# Edits to a minibinder against a Telmatospirillum histidine phosphatase family protein

The target is a histidine phosphatase family protein from Telmatospirillum.

Target sequence: MTAPPADPGAIIPPVPGFLFVRHGESTDNARKIRSGGDADPMLTETGTRQAREVARRLEQGLRRRIDGLALIASPLRRTRETARIIAVELGLDPERTEVWEDFRERRLGEWNGLPVDEASQRLIRSGAPPPGGEAVEVFRARVMKAAREASLLAREDRHPLVVSSRGVGWILGWPDMPNATVFTWPPPP

Starting binder sequence: MSEKEENFLFILLFLLRYPEANDYDNMSPEEQKELLKEIGSYFKFLVKQFFGSEEEFFKYLASQ

In silico complex, binder last:
Amino acid sequence: MTAPPADPGAIIPPVPGFLFVRHGESTDNARKIRSGGDADPMLTETGTRQAREVARRLEQGLRRRIDGLALIASPLRRTRETARIIAVELGLDPERTEVWEDFRERRLGEWNGLPVDEASQRLIRSGAPPPGGEAVEVFRARVMKAAREASLLAREDRHPLVVSSRGVGWILGWPDMPNATVFTWPPPP
Amino acid sequence: MSEKEENFLFILLFLLRYPEANDYDNMSPEEQKELLKEIGSYFKFLVKQFFGSEEEFFKYLASQ
């Protein structure tokens, strides 16, 4: 990042690095309940519209670099469907989207279905392993491995775009990532 | 290769492949200074991400 971009809407894919999108709103998001990588809610109608808006922002910000986008989705329906909508809107082939297990949201086990509130937030942030779910250290290790691997795919003409979840964003340095937000990893200085 | 070794190698590869570094000699002094700040910022971020802190990173190096 040498100088401020001349176009304030421009998106400069990092090399090495990748673009990151949190999936659109899911039905569990709309209900204000927790869902981890072992729960598979679908996108809401709002989540679908959010995915199309992400595609429009990517089109505006990337311009001709869109041809180099290489989509990677986590395995969940909400992330795969968000990635599919983005690909279709950009005129890319959705069947070329790779699915990477290591970008799956943290498995929450018995914490799935808890209301989204301060108590469940403290529980999730405590580092305690959810019964039947993933310890945070296991989750962090697999996400950081995937981040290394995705980053090294980047070339002048190849721009990985990872579609994943809030907990993965938290590991990558974004503690409160909104649905359908586009970020770069590493973040610009 | 251990996870820490893979993390260390990734940080080195990231810095070596930083594309603006290949044009350093053609930059103005102001551009060079800004590039070095930018690279330093990425180094600190990646060290924190992969080793937790600069202190832990340098402990790892000292143990090698």
């Amino acid at each position: 990042m040498t100088a401020p971009p001349a176009d304030p809407g421009a998106i400069i894919p990092p090399v090495p690095g990748f673009l990151f999108v949190r999936h659109g709103e899911s039905t569990d998001n709309a209900r204000k309940i927790r869902s981890g990588g072992d729960a598979d809610p679908m996108l809401t109608e709002t989540g679908t519209r959010q995915a199309r808006e992400v595609a429009r922002r990517l089109e505006q910000g990337l311009r001709r670099r869109i041809d180099g986008l290489a989509l990677i989705a986590s395995p969940l329906r909400r992330t795969r469907e968000t990635a599919r909508i983005i690909a279709v809107e950009l005129g890319l082939d959705p069947e070329r989207t790779e699915v990477w297990e290591d970008f799956r949201e943290r498995r929450l086990g018995e914490w799935n279905g808890l209301p989204v509130d301060e108590a469940s937030q403290r529980l999730i942030r405590s580092g305690a392993p959810p019964p039947g779910g993933e310890a945070v250290e296991v989750f962090r290790a697999r996400v950081m491995k995937a981040a290394r691997e995705a980053s090294l795919l980047a070339r002048e003409d190849r721009h990985p775009l990872v579609v994943s979840s809030r907990g993965v964003g938290w590991i990558l340095g974004w503690p409160d990532m909104p649905n359908a937000t586009v970020f770069t990893w590493p973040p610009p200085p | 290769m251990s996870e820490k070794e893979e993390n260390f190698l990734f940080i080195l590869l990231f810095l070596l492949r930083y594309p603006e570094a290949n044009d350093y000699d053609n930059m103005s002094p102001e551009e060079q200074k800004e590039l070095l700040k930018e690279i330093g910022s990425y180094f600190k971020f990646l060290v924190k991400q992969f080793f937790g802190s600069e202190e832990e990173f340098f402990k790892y190096l000292a143990s090698q």

All structures and binding effects described here are computed, not measured.

Trial 1. With leucine in place of Glu3 and phenylalanine in place of Arg17, both in the binder's first helix, computed binding goes down. Arg17 lies against target Pro16 and hydrogen-bonds to the backbone of target Ala154, whereas phenylalanine finds no lasting partner. Position 3 only grazes the target in either form, so position 17 is the likelier cause. The starting design remains the reference, the best design so far.

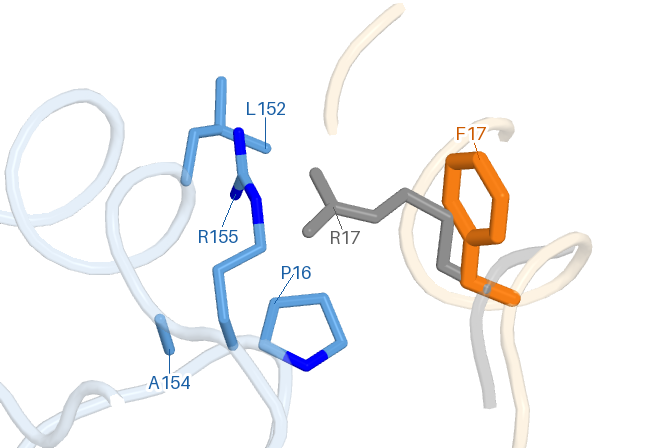
Phenylalanine (orange) in place of binder Arg17 (gray), with target Pro16, Leu152, Ala154 and Arg155 in blue. Throughout, dashed lines are the polar contacts of just the one model drawn; some don't hold up in repeat predictions, and the text doesn't count them.

Trial 2. Leucine in place of Glu6 and glutamine in place of Leu46 are predicted to weaken binding greatly. In the reference, Glu6 forms a salt bridge with target Arg148, and Leu46, in the second helix, rests on target Trp185. The edited binder cannot be placed reliably, so its contacts are unknown. Losing the charge pair or setting a polar amide against the tryptophan could each be costly.

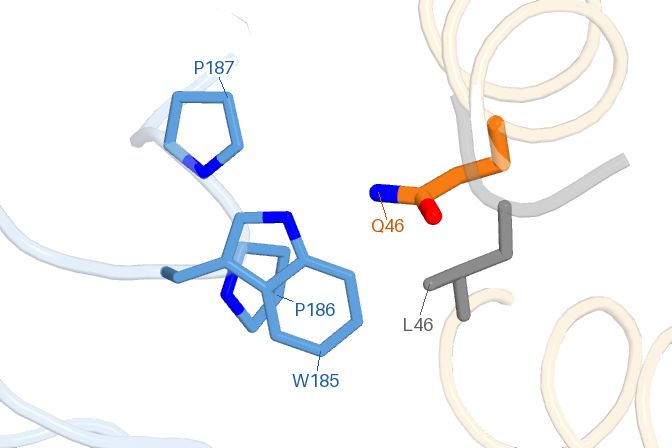
Glutamine in place of binder Leu46, with target Trp185, Pro186 and Pro187.

Trial 3. A design with lysine in place of Glu38, in the second helix, is predicted to bind better. Glutamate touches target Met1 and Pro189, while lysine keeps only Pro189. That proline ends the modelled target chain, so a positive side chain may suit its terminal carboxylate better than a negative one, although no salt bridge appears. This design becomes the reference.

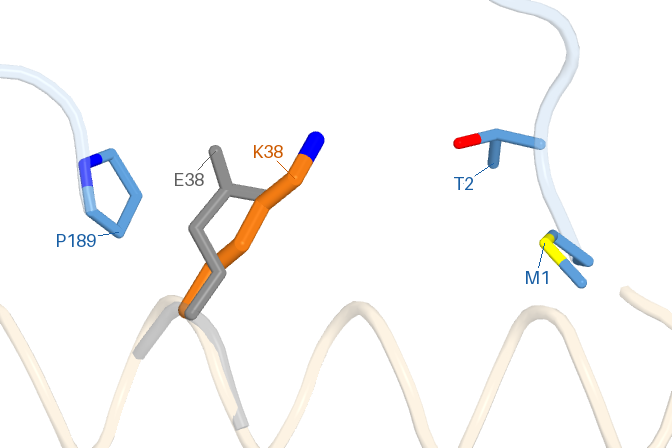
Lysine in place of binder Glu38, with target Met1, Thr2 and Pro189.

Trial 4. Predicted binding is much weaker with glutamate in place of Tyr18 and phenylalanine in place of Lys38. Tyr18 only brushes target Val15, whereas glutamate contacts target Met1 and hydrogen-bonds to its backbone. Phe38 still meets target Pro189, but the binder shifts and its Arg17 loses the bond to target Ala154. The shift or the loss of positive charge may be responsible, and neither edit is kept.

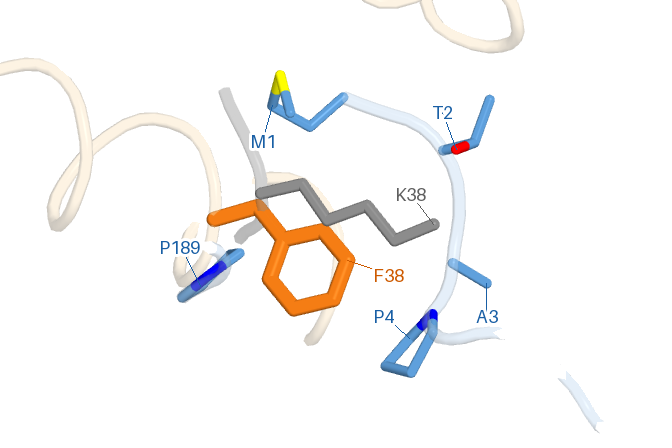
Phenylalanine in place of binder Lys38, with target Met1 through Pro4 and Pro189.

Trial 5. Tyrosine in place of Phe14, in the first helix, is predicted to weaken binding. Both rings sit against target Pro16 and Pro186. Tyrosine adds a hydrogen bond to the Pro16 backbone, while binder Arg17 loses its bond to target Ala154. The new bond may not repay the cost of taking a hydroxyl out of water and lodging it among prolines. Phe14 stays.

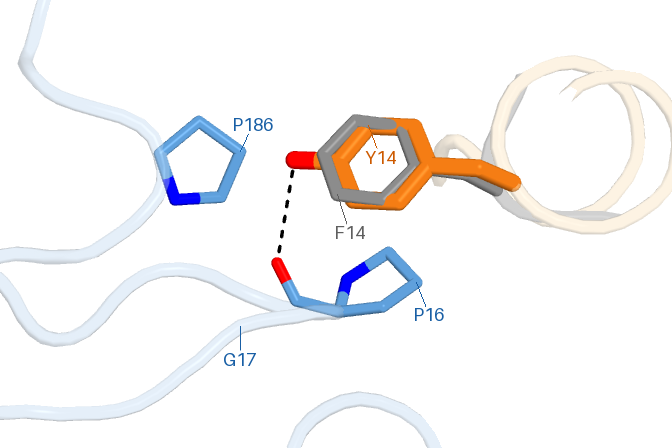
Tyrosine in place of binder Phe14, with target Pro16, Gly17 and Pro186.

Trial 6. With phenylalanine in place of Tyr18 and methionine in place of Gln49, computed binding goes up. Position 18 trades a glancing contact with target Val15 for packing against target Pro16. Met49 meets target Met144 and Leu172 as glutamine does, but its nonpolar side chain plausibly suits them better. Binder Phe14 and Pro19 gain contacts with target Ser151 and Glu156, respectively, while binder Arg17 loses its bond to target Ala154. Both edits enter the reference, their separate contributions unknown.

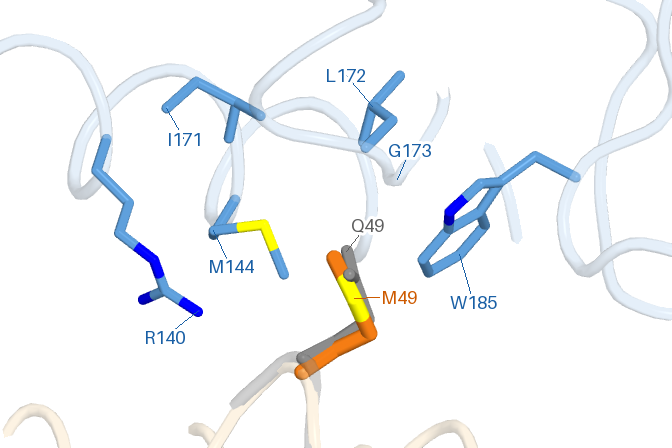
Methionine in place of binder Gln49, with target Arg140, Met144, Ile171, Leu172 and Trp185.

Trial 7. With tyrosine in place of Leu13, in the first helix, the design is predicted to bind worse. Leucine leans on target Leu152, but tyrosine holds no stable contact. Binder Phe14, Arg17 and Phe18 also lose their packing against target Ser151, Leu152 and Pro16, respectively, suggesting that the larger ring unsettles this stretch of helix. Leu13 is retained.

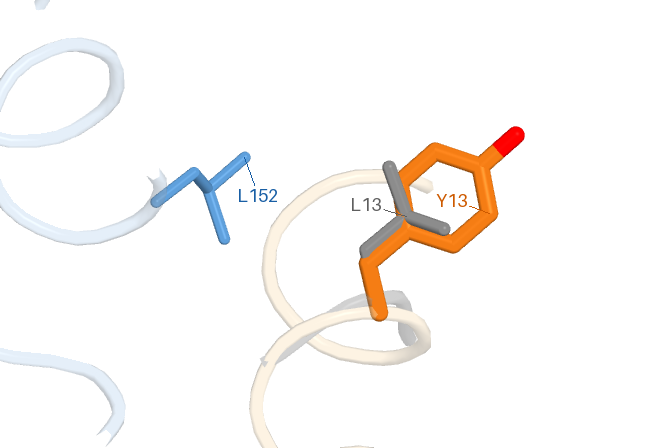
Tyrosine in place of binder Leu13, with target Leu152.

Trial 8. Phenylalanine in place of Tyr42, in the second helix, sends computed binding sharply down. Either ring lies against target Pro186 and Pro189, and no hydrogen bond from the tyrosine to the target appears, so the local contacts do not explain the drop. Farther off, binder Arg17, Phe18 and Pro19 lose packing against target Leu152, Pro16 and Val15, respectively. The hydroxyl may help to seat the binder indirectly, and Tyr42 stays.

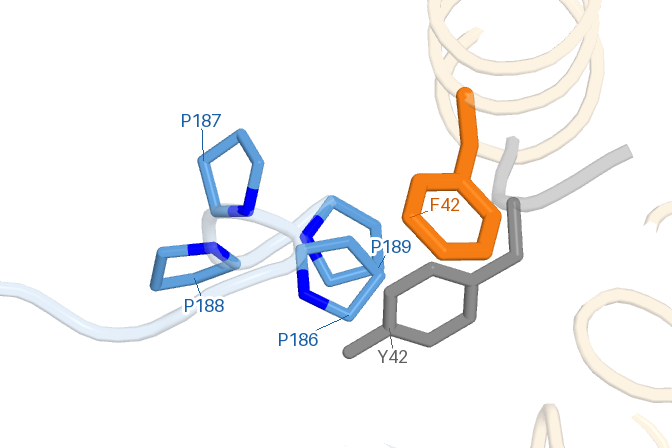
Phenylalanine in place of binder Tyr42, with target Pro186 through Pro189.

Trial 9. Serine in place of Ala21 and glycine in place of Ser41 leave predicted binding about the same. Position 21 has no regular target partner in either form. Glycine gives up most of the contact between Ser41 and target Pro189, and binder Phe14 parts from target Ser151, so neither contact seems essential. The reference is unchanged.

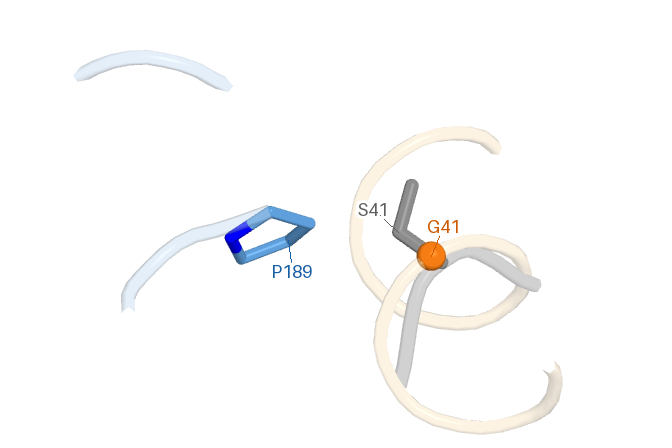
Glycine in place of binder Ser41, with target Pro189.

Trial 10. A design with tyrosine in place of Phe14 and phenylalanine in place of Leu46 is predicted to bind far worse. Tyr14 again bonds to the backbone of target Pro16, and Phe46 reaches target Pro186 as well as Trp185. However, binder Phe50 loses target Trp185, and binder Pro19 loses target Glu156. The drop exceeds that for Tyr14 alone on an earlier reference, hinting that Phe46 crowds its neighbor off the tryptophan. Both edits are discarded.

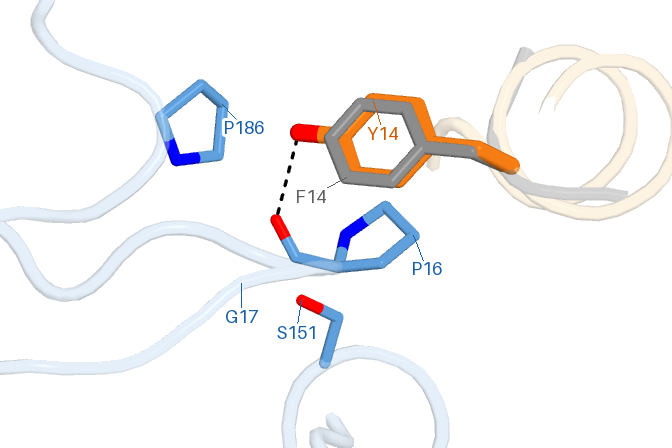
Tyrosine in place of binder Phe14, with target Pro16, Gly17, Ser151 and Pro186.

Trial 11. Leucine in place of Arg17 and phenylalanine in place of Pro19 are predicted to strengthen binding. Leu17 keeps target Pro16 but gives up arginine's packing and backbone hydrogen bond with target Leu152. Phe19 loses proline's contacts with target Val15 and Glu156, and binder Phe14 and Phe18 separate from target Ser151 and Pro16. These contacts do not account for the gain. Leucine may better match the nonpolar ring of target Pro16, or removing a proline may steady the first helix. Both edits join the reference.

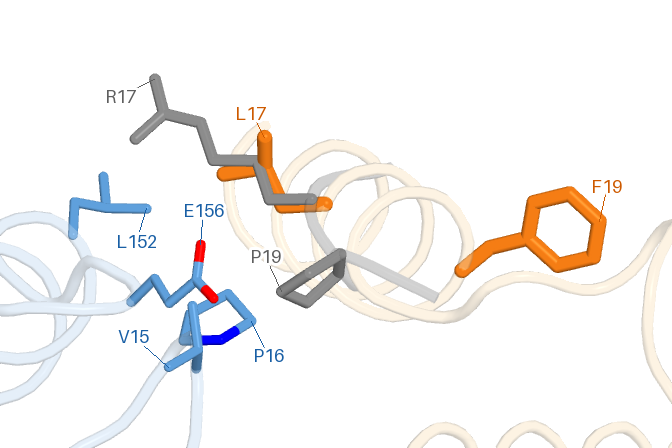
Leucine in place of binder Arg17 and phenylalanine in place of binder Pro19, with target Val15, Pro16, Leu152 and Glu156.

Trial 12. With lysine in place of Leu13 and lysine in place of Glu34, computed binding is essentially unchanged. Lys13 still lies along target Leu152, probably using its flexible hydrocarbon stem to do what leucine does and tyrosine does not. Position 34, in the second helix, has no persistent target contact with either charge. Neither edit is carried forward.

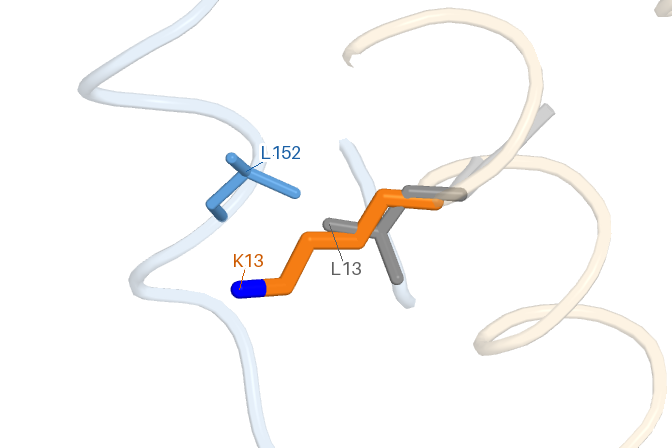
Lysine in place of binder Leu13, with target Leu152.

Trial 13. Serine in place of Ala21 and tyrosine in place of Phe50 make little difference to predicted binding. Ser21 just reaches target Val15. Phe50 nestles against target Met144, Arg148 and Trp185; tyrosine keeps the packing with Met144 and Trp185 and hydrogen-bonds to the backbones of Met144 and Arg148. Binder Glu6 also gains packing against target Arg148. The new bonds may merely offset the cost of burying a hydroxyl, and the reference stands.

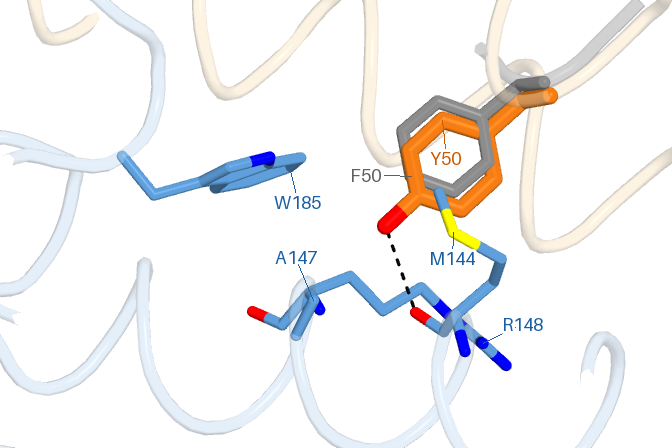
Tyrosine in place of binder Phe50, with target Met144, Ala147, Arg148 and Trp185.

Trial 14. With arginine in place of Leu17 and glutamate in place of Asn22, predicted binding is weaker. Arginine keeps target Pro16 and regains the bond to the backbone of target Leu152, while position 22, in a loop, has no settled contact before or after. This fits a preference for leucine at position 17, though an indirect effect of the glutamate cannot be excluded. Both edits are dropped.

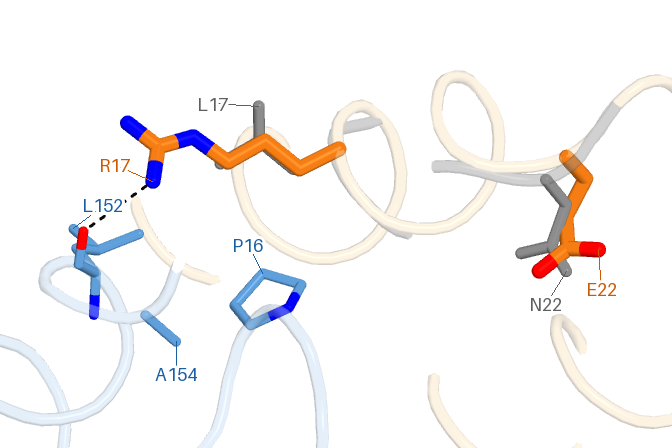
Arginine in place of binder Leu17 and glutamate in place of binder Asn22, with target Pro16, Leu152 and Ala154.

Trial 15. Histidine in place of Glu6 and arginine in place of Leu17 leave computed binding roughly level. Histidine loses the salt bridge to target Arg148, but binder Glu3 takes it over. Arg17 adds packing against target Leu152 and bonds to the backbones of target Leu152 and Ala154, yet sits near the like charge of target Arg155. Gains and penalties may cancel, and the reference is retained.

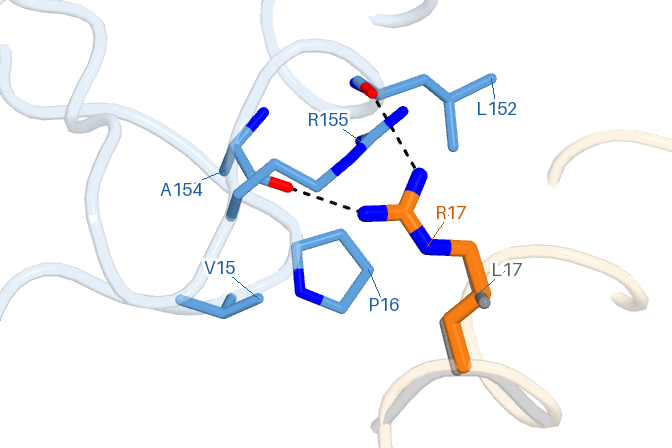
Arginine in place of binder Leu17, with target Val15, Pro16, Leu152, Ala154 and Arg155.

Trial 16. Proline in place of Ser41 and serine in place of Phe45 are predicted to weaken binding severely. Phe45 spans target Trp185, Pro186 and Pro187, none of which the small serine holds. Pro41 still meets target Pro189 but may distort the second helix. Among other rearrangements, binder Lys38 loses target Pro189, and target Trp185 exchanges binder Leu46 for Phe10 and Met49. The missing ring is a likely cause, although the proline may share in it.

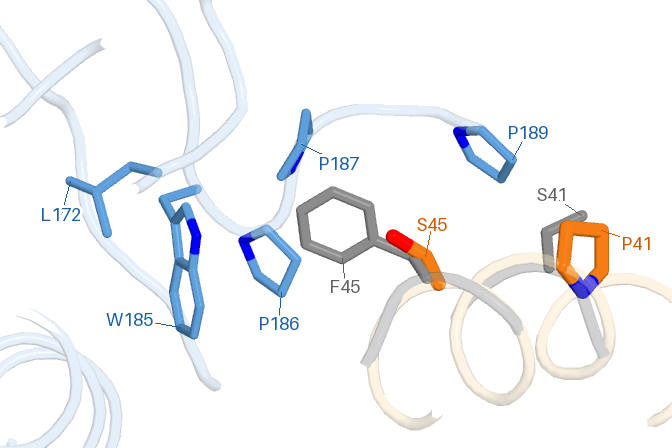
Serine in place of binder Phe45 and proline in place of binder Ser41, with target Leu172, Trp185, Pro186, Pro187 and Pro189.

The best design overall comes from trial 11 and is predicted to bind far better than the start. It carries Leu17, Phe18, Phe19, Lys38 and Met49.

Final binder sequence: MSEKEENFLFILLFLLLFFEANDYDNMSPEEQKELLKKIGSYFKFLVKMFFGSEEEFFKYLASQ

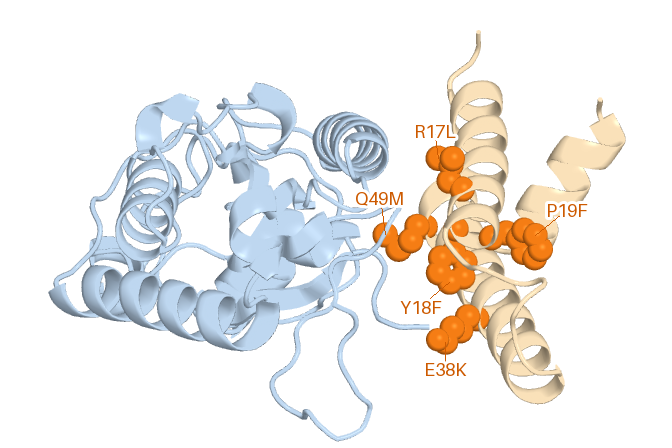
The final complex, with the target in pale blue, the binder in pale orange and side chains that differ from the start as orange spheres.

The predictions favor a largely nonpolar binder face over the target's prolines and Trp185. On the binder's second helix, this means tyrosine at 42 and phenylalanine at 45 along the target's terminal prolines, leucine at 46 and an aromatic ring at 50 against target Trp185, and lysine at 38 near target Pro189. Methionine at 49, beside target Met144 and Leu172, is favored jointly with phenylalanine at 18.

On the first helix, the predictions favor phenylalanine at 14 against target Pro16 and Pro186, an aliphatic stem at 13 against target Leu152, and leucine at 17 paired with phenylalanine at 19. Binder Glu6 and Asn7 give target Arg148 polar partners, and binder Phe10 covers target Arg148, Ser151 and Leu152, though positions 7 and 10 are untested.

The predictions disfavor tyrosine at 13 or 14 and phenylalanine at 42. Less certainly, because the evidence comes from paired edits, they disfavor glutamine or phenylalanine at 46, serine at 45 and proline at 41. Extra hydrogen bonds to the target backbone are not enough to strengthen predicted binding.